Mutating a nanobody against a Eucalyptus lipid transfer protein family member

The target is a Eucalyptus bifunctional inhibitor/plant lipid transfer protein/seed storage helical domain-containing protein.

Target sequence: MTRKGPSPLVTSLLVTALILSSQLAPRVEAVCDASRLLPCLPAFGSPYVQPTAECCGRLKEQQPCLCDFMKDPRYRKYVDSPRAKEILQTCQIPYPRC

Starting nanobody (numbered sequentially, like the target): QVQLQESGGGLVQPGGSLRLSCAASGSTDSILIMGWYRQPPGKQREWVATIFSDGTTHYADSVKGRFAISRDNAKNTVYLQMNDLKPEDTAVYYCNADTETDFSWGQGTQVTVSS

Folding the sequences together gives this model.
């Protein structure tokens, strides 16, 4: 009974491509993860609570994703609001152009 | 529009356990996310744990492996099981509910871990 599969060359190319894609890709974890912003919620809930260093760091990490978060009803108010602009300014993060 | 009632706080020895409860009432169908935050003495309120409507959970690094958040959808109640408590866990614990248009905070329940 012969083994059924692609030729050794095709198999090698597919395996090499998969390995190279994994090694060349940045960390394959999703860059956009709104749960990373959960430390910021106290600052949104009160103008007297300043964003912590952790909150600001997470906003900088997620900065490329802020427009995508604006589309999610769970997170829109945390990007598209006057308080969001204040928090981003305090963290020295430019407000996104969407 | 959503009201939150925390309970279960108290005084506990280091290494002990405590279970907090947060009952939600009002427009509870609009709740997307529930969670726990805490305010240690003289510090800002900080995130502890969150549970999404699909059951997904997230934890702050300082409590991972010691705290567990869970939800009873039939009762609209969220729990925080706190194990291996340490003096630095001393804080007022606040429940939070996040809706599409707003979010709500409870009034807090005191947890004190003293040797």
């Amino acid at each position: 009974m012969t083994r059924k599969g692609p030729s050794p060359l095709v198999t090698s190319l597919l395996v090499t491509a998969l390995i190279l894609s994994s090694q060349l890709a940045p960390r394959v974890e999703a860059v956009c993860d709104a749960s990373r912003l959960l430390p910021c919620l106290p600052a949104f809930g009160s103008p007297y609570v300043q964003p912590t260093a952790e909150c600001c760091g997470r906003l900088k990490e997620q900065q490329p994703c802020l427009c995508d978060f604006m589309k999610d009803p769970r997170y829109r108010k945390y990007v598209d609001s006057p308080r969001a602009k204040e928090i981003l300014q305090t963290c020295q993060i430019p407000y996104p152009r969407c | 529009q959503v009201q939150l009632q925390e309970s279960g706080g108290g005084l506990v020895q280091p290494g002990g356990s405590l279970r907090l409860s947060c009952a939600a009432s009002g427009s509870t169908d609009s709740i997307l996310i529930m969670g726990w935050y805490r305010q240690p003495p003289g510090k800002q309120r900080e995130w502890v744990a969150t549970i999404f409507s699909d059951g997904t959970t997230h934890y702050a690094d300082s409590v991972k492996g010691r705290f567990a958040i869970s939800r009873d959808n039939a009762k609209n109640t969220v729990y925080l099981q706190m194990n291996d408590l340490k003096p630095e866990d001393t804080a007022v614990y606040y429940c939070n509910a996040d809706t599409e248009t707003d979010f709500s905070w409870g009034q807090g329940t005191q947890v004190t871990v003293s040797s």

All structures here are modeled, and every effect on binding is a prediction drawn from them, not a measurement.

1. Phe52, in the nanobody's CDR2, rests against the target's Ser35. What does F52V do? Prediction: The variant ranks lower than the starting design, which remains the parent sequence. It has no reliable binding pose, so its contacts cannot be read. Valine may be too small to replace the broad aromatic ring.

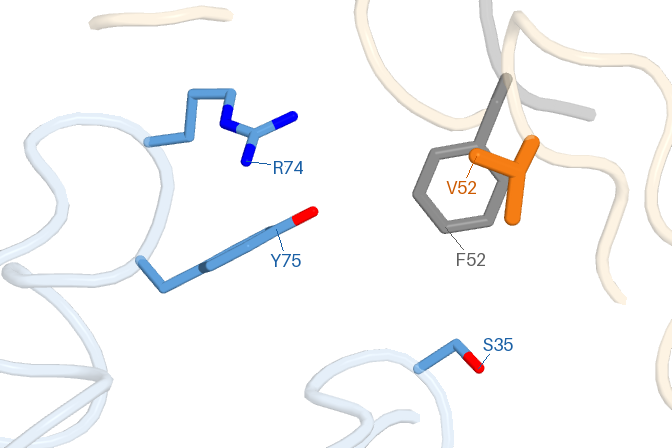
F52V near target Ser35, Arg74 and Tyr75, with the old side chain gray, the new one orange and target residues blue. Here and below, any dashes link polar atoms that lie close in one sampled model; the discussion ignores those that don't recur across predictions.

2. Leu32 in CDR1 lies against the target's Arg74. How does L32G, which removes the side chain, compare? Prediction: The mutation is predicted to be neutral and is not kept. Gly32 makes no consistent contact, and the nanobody's Phe52 also slips off target Ser35. The leucine's contact seems to contribute little.

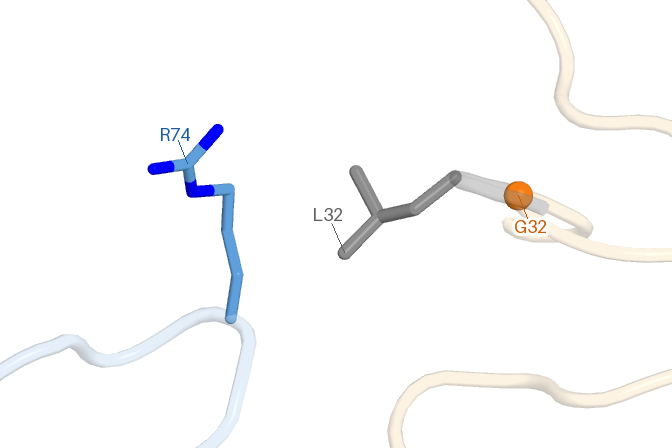
L32G beside target Arg74.

3. F52N puts a polar amide where the CDR2 ring meets the target's Ser35. What follows? Prediction: The variant is predicted to bind worse and is set aside. No dependable pose emerges. Asparagine could in principle hydrogen-bond to serine, but that apparently does not make up for losing the ring.

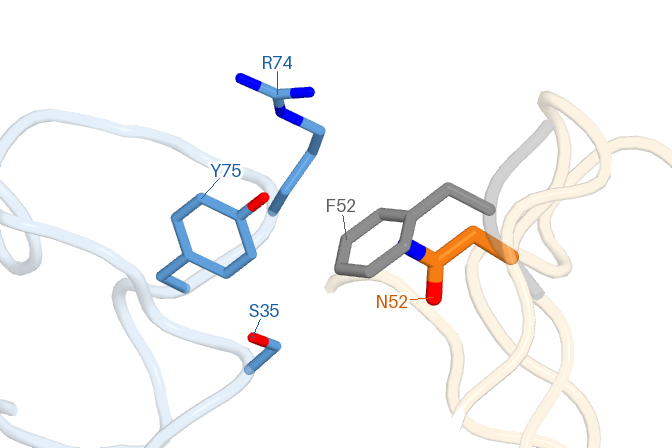
F52N with target Ser35, Arg74 and Tyr75.

4. His58, also in CDR2, sits against the target's Ser35. What is the effect of H58T? Prediction: Predicted binding is unchanged, and the parent sequence stays. Thr58 only grazes target Ser35 and Leu38, which suggests that the histidine's packing is worth little.

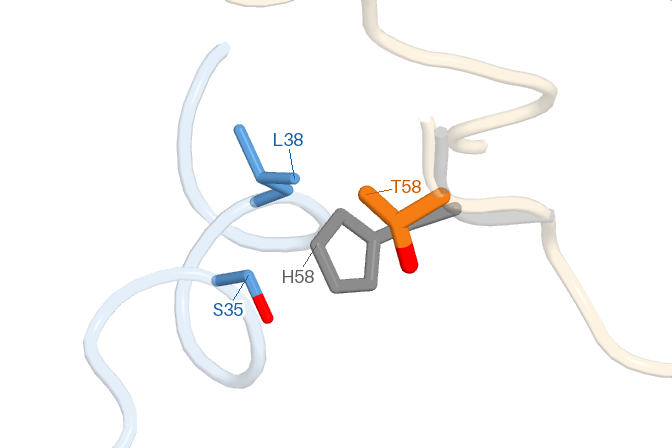
H58T near target Ser35 and Leu38.

5. Asp102 in CDR3 makes only glancing contact with the target's Lys77. What happens when D102N removes its charge? Prediction: The variant scores level with the parent sequence and is not adopted. Asn102 is just as marginal, so this charge probably matters little. In the framework, Gln44 loses its hydrogen bond to the backbone of target Gln50 and Arg45 leaves target Pro42, at no evident cost.

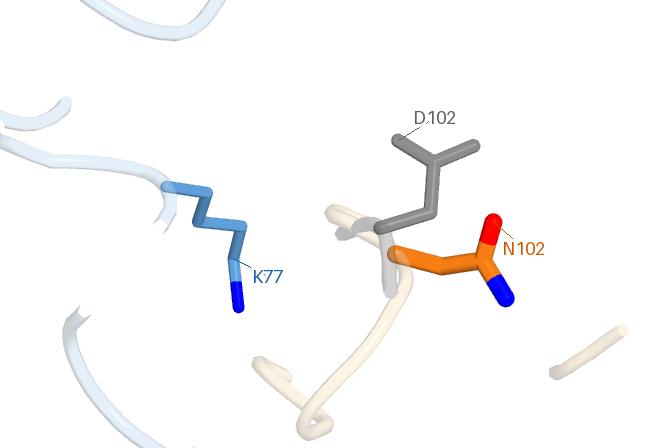
D102N beside target Lys77.

6. Thr50 in CDR2 packs against the target's Leu38. How does T50R fare? Prediction: The mutation is predicted to be deleterious and is dropped. The complex cannot be modeled with confidence. A long, charged side chain plausibly fits badly where a small, uncharged one meets a hydrophobic leucine.

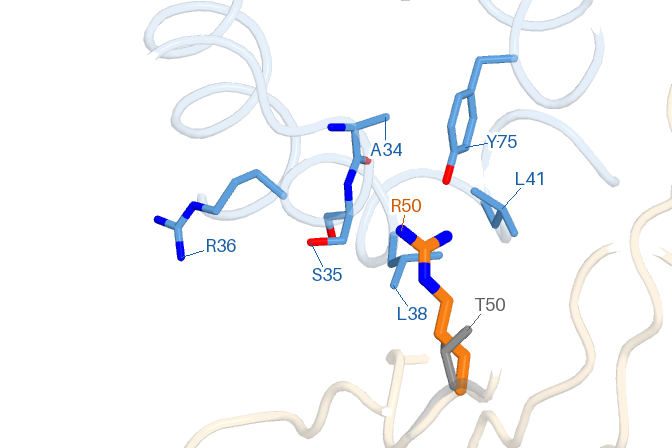
T50R overlaid on the parent's pose, among target Ala34, Ser35, Arg36, Leu38, Leu41 and Tyr75.

7. Asp98 in CDR3 forms a salt bridge with the target's Lys77 and a hydrogen bond with its Tyr78. What does D98Q do? Prediction: Predicted binding is reduced, so Asp98 stays. The variant finds no convincing pose. Glutamine can still form hydrogen bonds, but it is longer and uncharged, and the loss of the salt bridge is a likely cause.

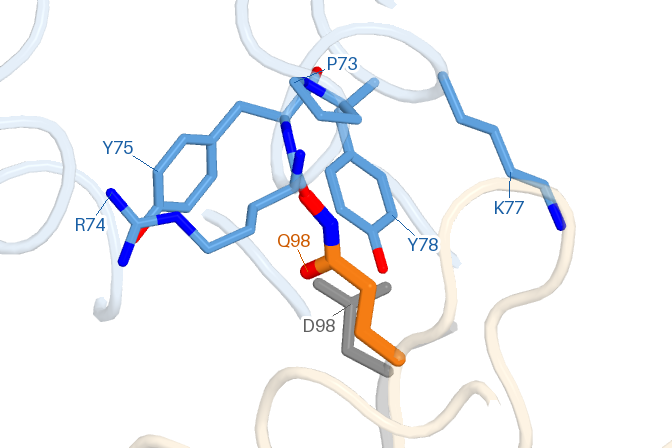
D98Q near target Pro73, Arg74, Tyr75, Lys77 and Tyr78.

8. H58K replaces the CDR2 histidine that lies against the target's Ser35 with lysine. How does it rank? Prediction: It ranks higher and becomes the parent sequence. Lys58 still packs against target Ser35, adds a hydrogen bond to it and forms a salt bridge with target Asp33, while the nanobody's Phe52 eases away from that serine. A long, positively charged side chain seems to suit this polar, acidic patch.

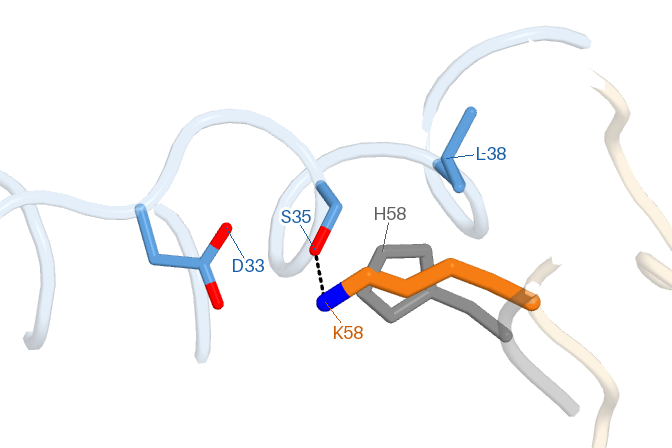
H58K with target Asp33, Ser35 and Leu38.

9. In the new parent sequence, the nanobody's Phe52 only brushes target Ser35 and Leu38. What comes of F52A? Prediction: The variant scores far below the parent sequence and is discarded, with no trustworthy pose. Such light contacts do not explain so large a drop. The ring may help shape the nanobody's own binding surface.

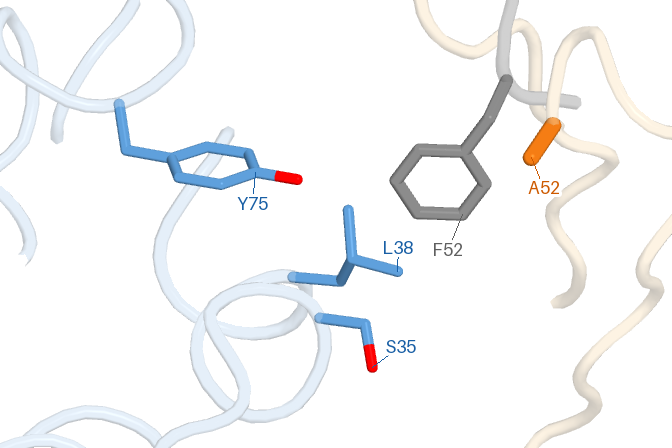
F52A near target Ser35, Leu38 and Tyr75.

10. Phe103 in CDR3 now touches the target's Leu41, Phe44, Lys77 and Tyr78. What is the effect of F103L? Prediction: Predicted binding is improved, and the mutation joins H58K in the parent sequence. Leu103 retains only the contact with target Leu41. The nanobody's Leu32 and Glu100 also stop packing against target Arg74 and Pro73, respectively. The contacts do not account for the gain, though a smaller hydrophobic side chain may fit more easily.

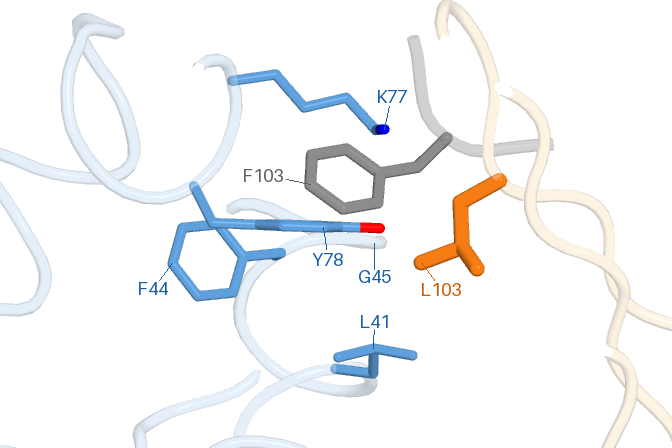
F103L among target Leu41, Phe44, Gly45, Lys77 and Tyr78.

11. Lys58 in CDR2 makes a salt bridge with target Asp33 and both packs against and hydrogen-bonds to target Ser35. How does K58R compare? Prediction: The two rank about equally, and lysine is retained. Arg58 keeps both interactions with the serine but lacks the salt bridge, while the nanobody's Leu32 returns to target Arg74. The advantage at position 58 may therefore come from length and positive charge more than from one particular ion pair.

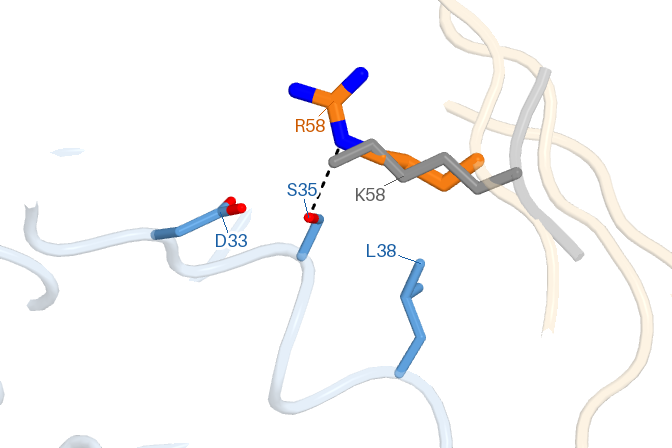
K58R with target Asp33, Ser35 and Leu38.

12. Glu100 in CDR3 now hydrogen-bonds through its backbone to the target's Lys77. What does shortening it with E100D do? Prediction: The mutation is predicted to be neutral and is not carried forward. Asp100 keeps the negative charge but only skims the lysine, so the backbone bond appears dispensable in this setting.

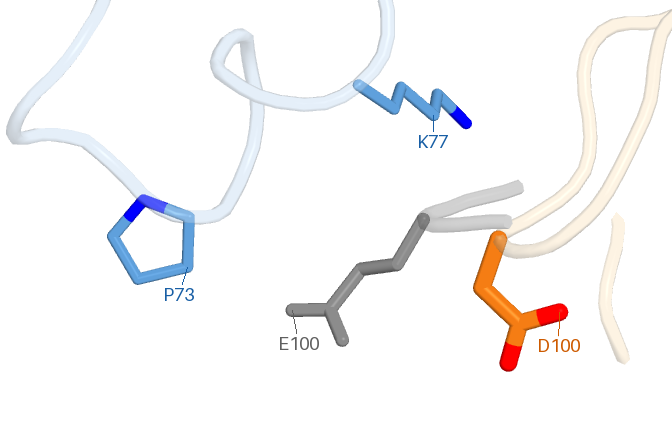
E100D near target Pro73 and Lys77.

13. Ile33 in CDR1 scarcely reaches the target's Leu38. What happens with I33F? Prediction: The variant is predicted to bind far better, and I33F enters the parent sequence. Phe33 packs against both Leu38 and Leu41 of the target, probably covering hydrophobic surface that isoleucine cannot reach. Elsewhere, the nanobody's Leu32, Asp98 and Glu100 gain packing against target Arg74, Tyr78 and Pro73, respectively, while its Lys58 loses the hydrogen bond to target Ser35.

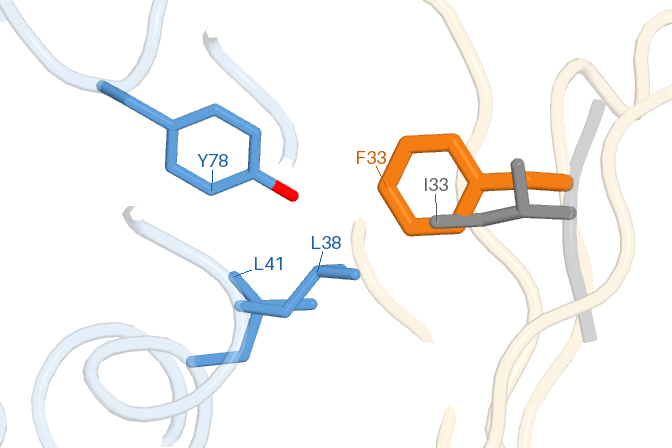
I33F with target Leu38, Leu41 and Tyr78.

14. Asp98 in CDR3 holds its salt bridge to target Lys77 and its hydrogen bond to target Tyr78, and now also packs against that tyrosine. How does the hydrophobic D98I fare? Prediction: It scores below the parent sequence and is dropped. Ile98 packs against target Leu41 and Tyr78 but can make neither polar interaction. The loop's backbone hydrogen bonds shift: those from Thr99 and Glu100 to target Lys77 give way to bonds from Thr99 to target Tyr78 and from Thr101 to target Lys77. Framework Trp105 leaves target Leu41, and the nanobody's Lys58 regains its bond to target Ser35. Together with D98Q, this suggests that the aspartate's charge anchors CDR3.

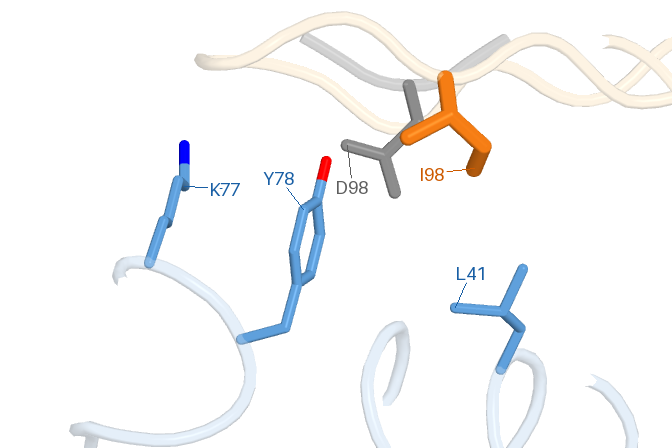
D98I near target Leu41, Lys77 and Tyr78.

15. Thr101 in CDR3 is only just in contact with the target's Lys77. What does adding a negative charge with T101E do? Prediction: Predicted binding is unchanged, and threonine stays. Glu101 remains at the fringe of the lysine and forms no salt bridge. An opposite charge nearby seems to offer little unless it is placed to pair.

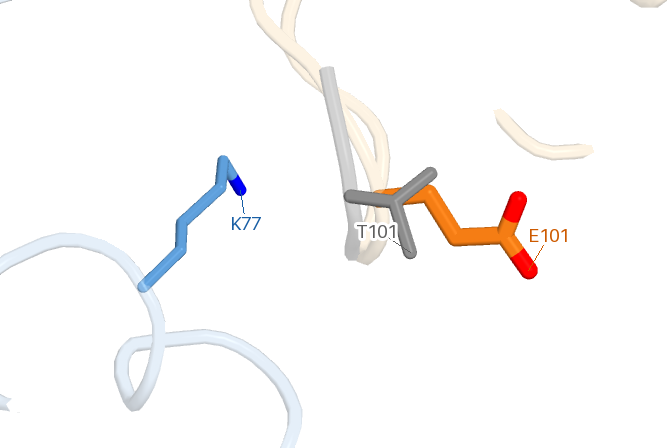
T101E beside target Lys77.

16. Phe52 in CDR2 again lies against the target's Ser35. What is the effect of F52I, which keeps the position hydrophobic? Prediction: The variant ranks lower and is not kept. Ile52 has no lasting contact with the target. Hydrophobicity alone appears insufficient, and the ring's size or flat shape may be what counts.

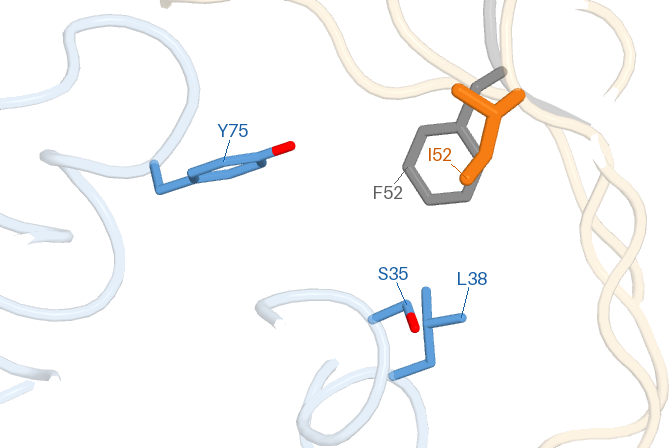
F52I with target Ser35, Leu38 and Tyr75.

17. F52V again replaces the CDR2 ring at the target's Ser35, this time in a parent sequence carrying I33F+H58K+F103L. How does it compare? Prediction: Here it is predicted to be strongly deleterious, and Phe52 remains. Val52 makes no sustained contact with the target. The gains at other positions apparently do not relieve the need for a large side chain here.

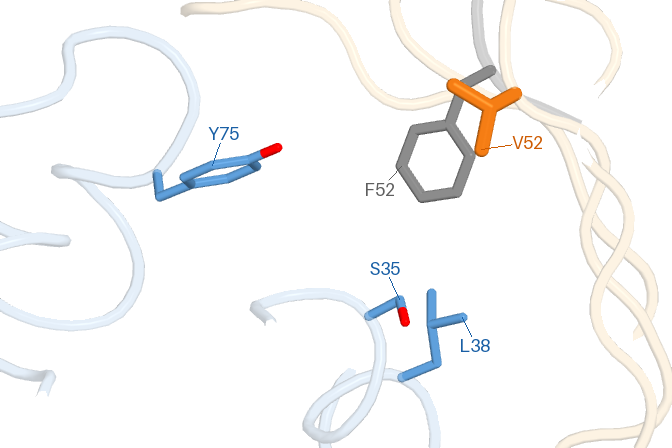
F52V near target Ser35, Leu38 and Tyr75.

18. Thr50 in CDR2 still sits against the target's Leu38. What does T50D do? Prediction: The variant is predicted to bind far worse and is set aside. Asp50 keeps the contact with the leucine, so lost packing is not the explanation. Burying a charge against a hydrophobic residue is probably costly, which would also fit T50R.

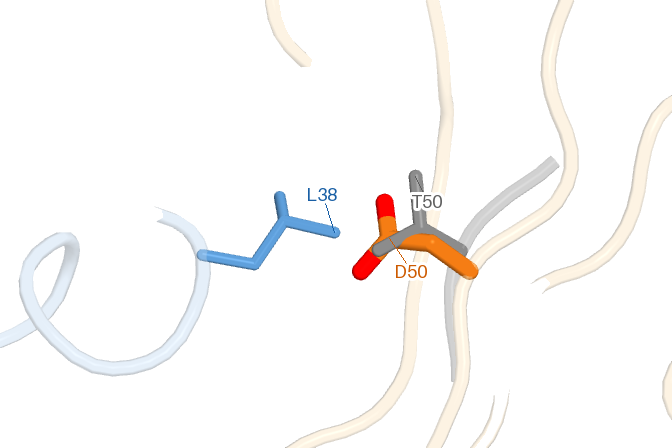
T50D beside target Leu38.

The best design overall carries I33F+H58K+F103L. It scores far above the starting nanobody, and its interface is predicted with confidence.

Final sequence: QVQLQESGGGLVQPGGSLRLSCAASGSTDSILFMGWYRQPPGKQREWVATIFSDGTTKYADSVKGRFAISRDNAKNTVYLQMNDLKPEDTAVYYCNADTETDLSWGQGTQVTVSS

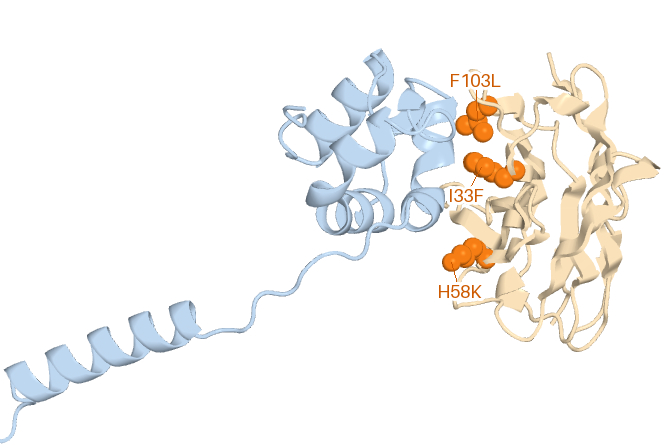
The final complex, with the target pale blue, the nanobody pale orange and the side chains that differ from the start as orange spheres.

The predictions favor a binder that covers the target's hydrophobic helical patch at Leu38, Pro39, Leu41 and Pro42. On the nanobody, that means phenylalanine at 33, the largest single gain, leucine in preference to phenylalanine at 103, and a small, uncharged threonine at 50. Framework Tyr37, Arg45, Trp47 and Trp105 also pack against this patch, and Tyr37 and Gln44 hydrogen-bond to the backbones of target Leu38 and Gln50, respectively. These framework positions are not varied, so their individual worth is untested.

Around the patch, the predictions favor well-placed complementary charges: the nanobody's Asp98 facing target Lys77 and Tyr78, and lysine or arginine at 58 near target Asp33 and Ser35. They also favor keeping the nanobody's Phe52, despite its modest contact with that serine. Nanobody positions 32, 100, 101 and 102 each tolerate the one mutation tried. The changes to avoid are a charge of either sign at 50, a smaller, nonaromatic side chain at 52, and loss of the aspartate at 98.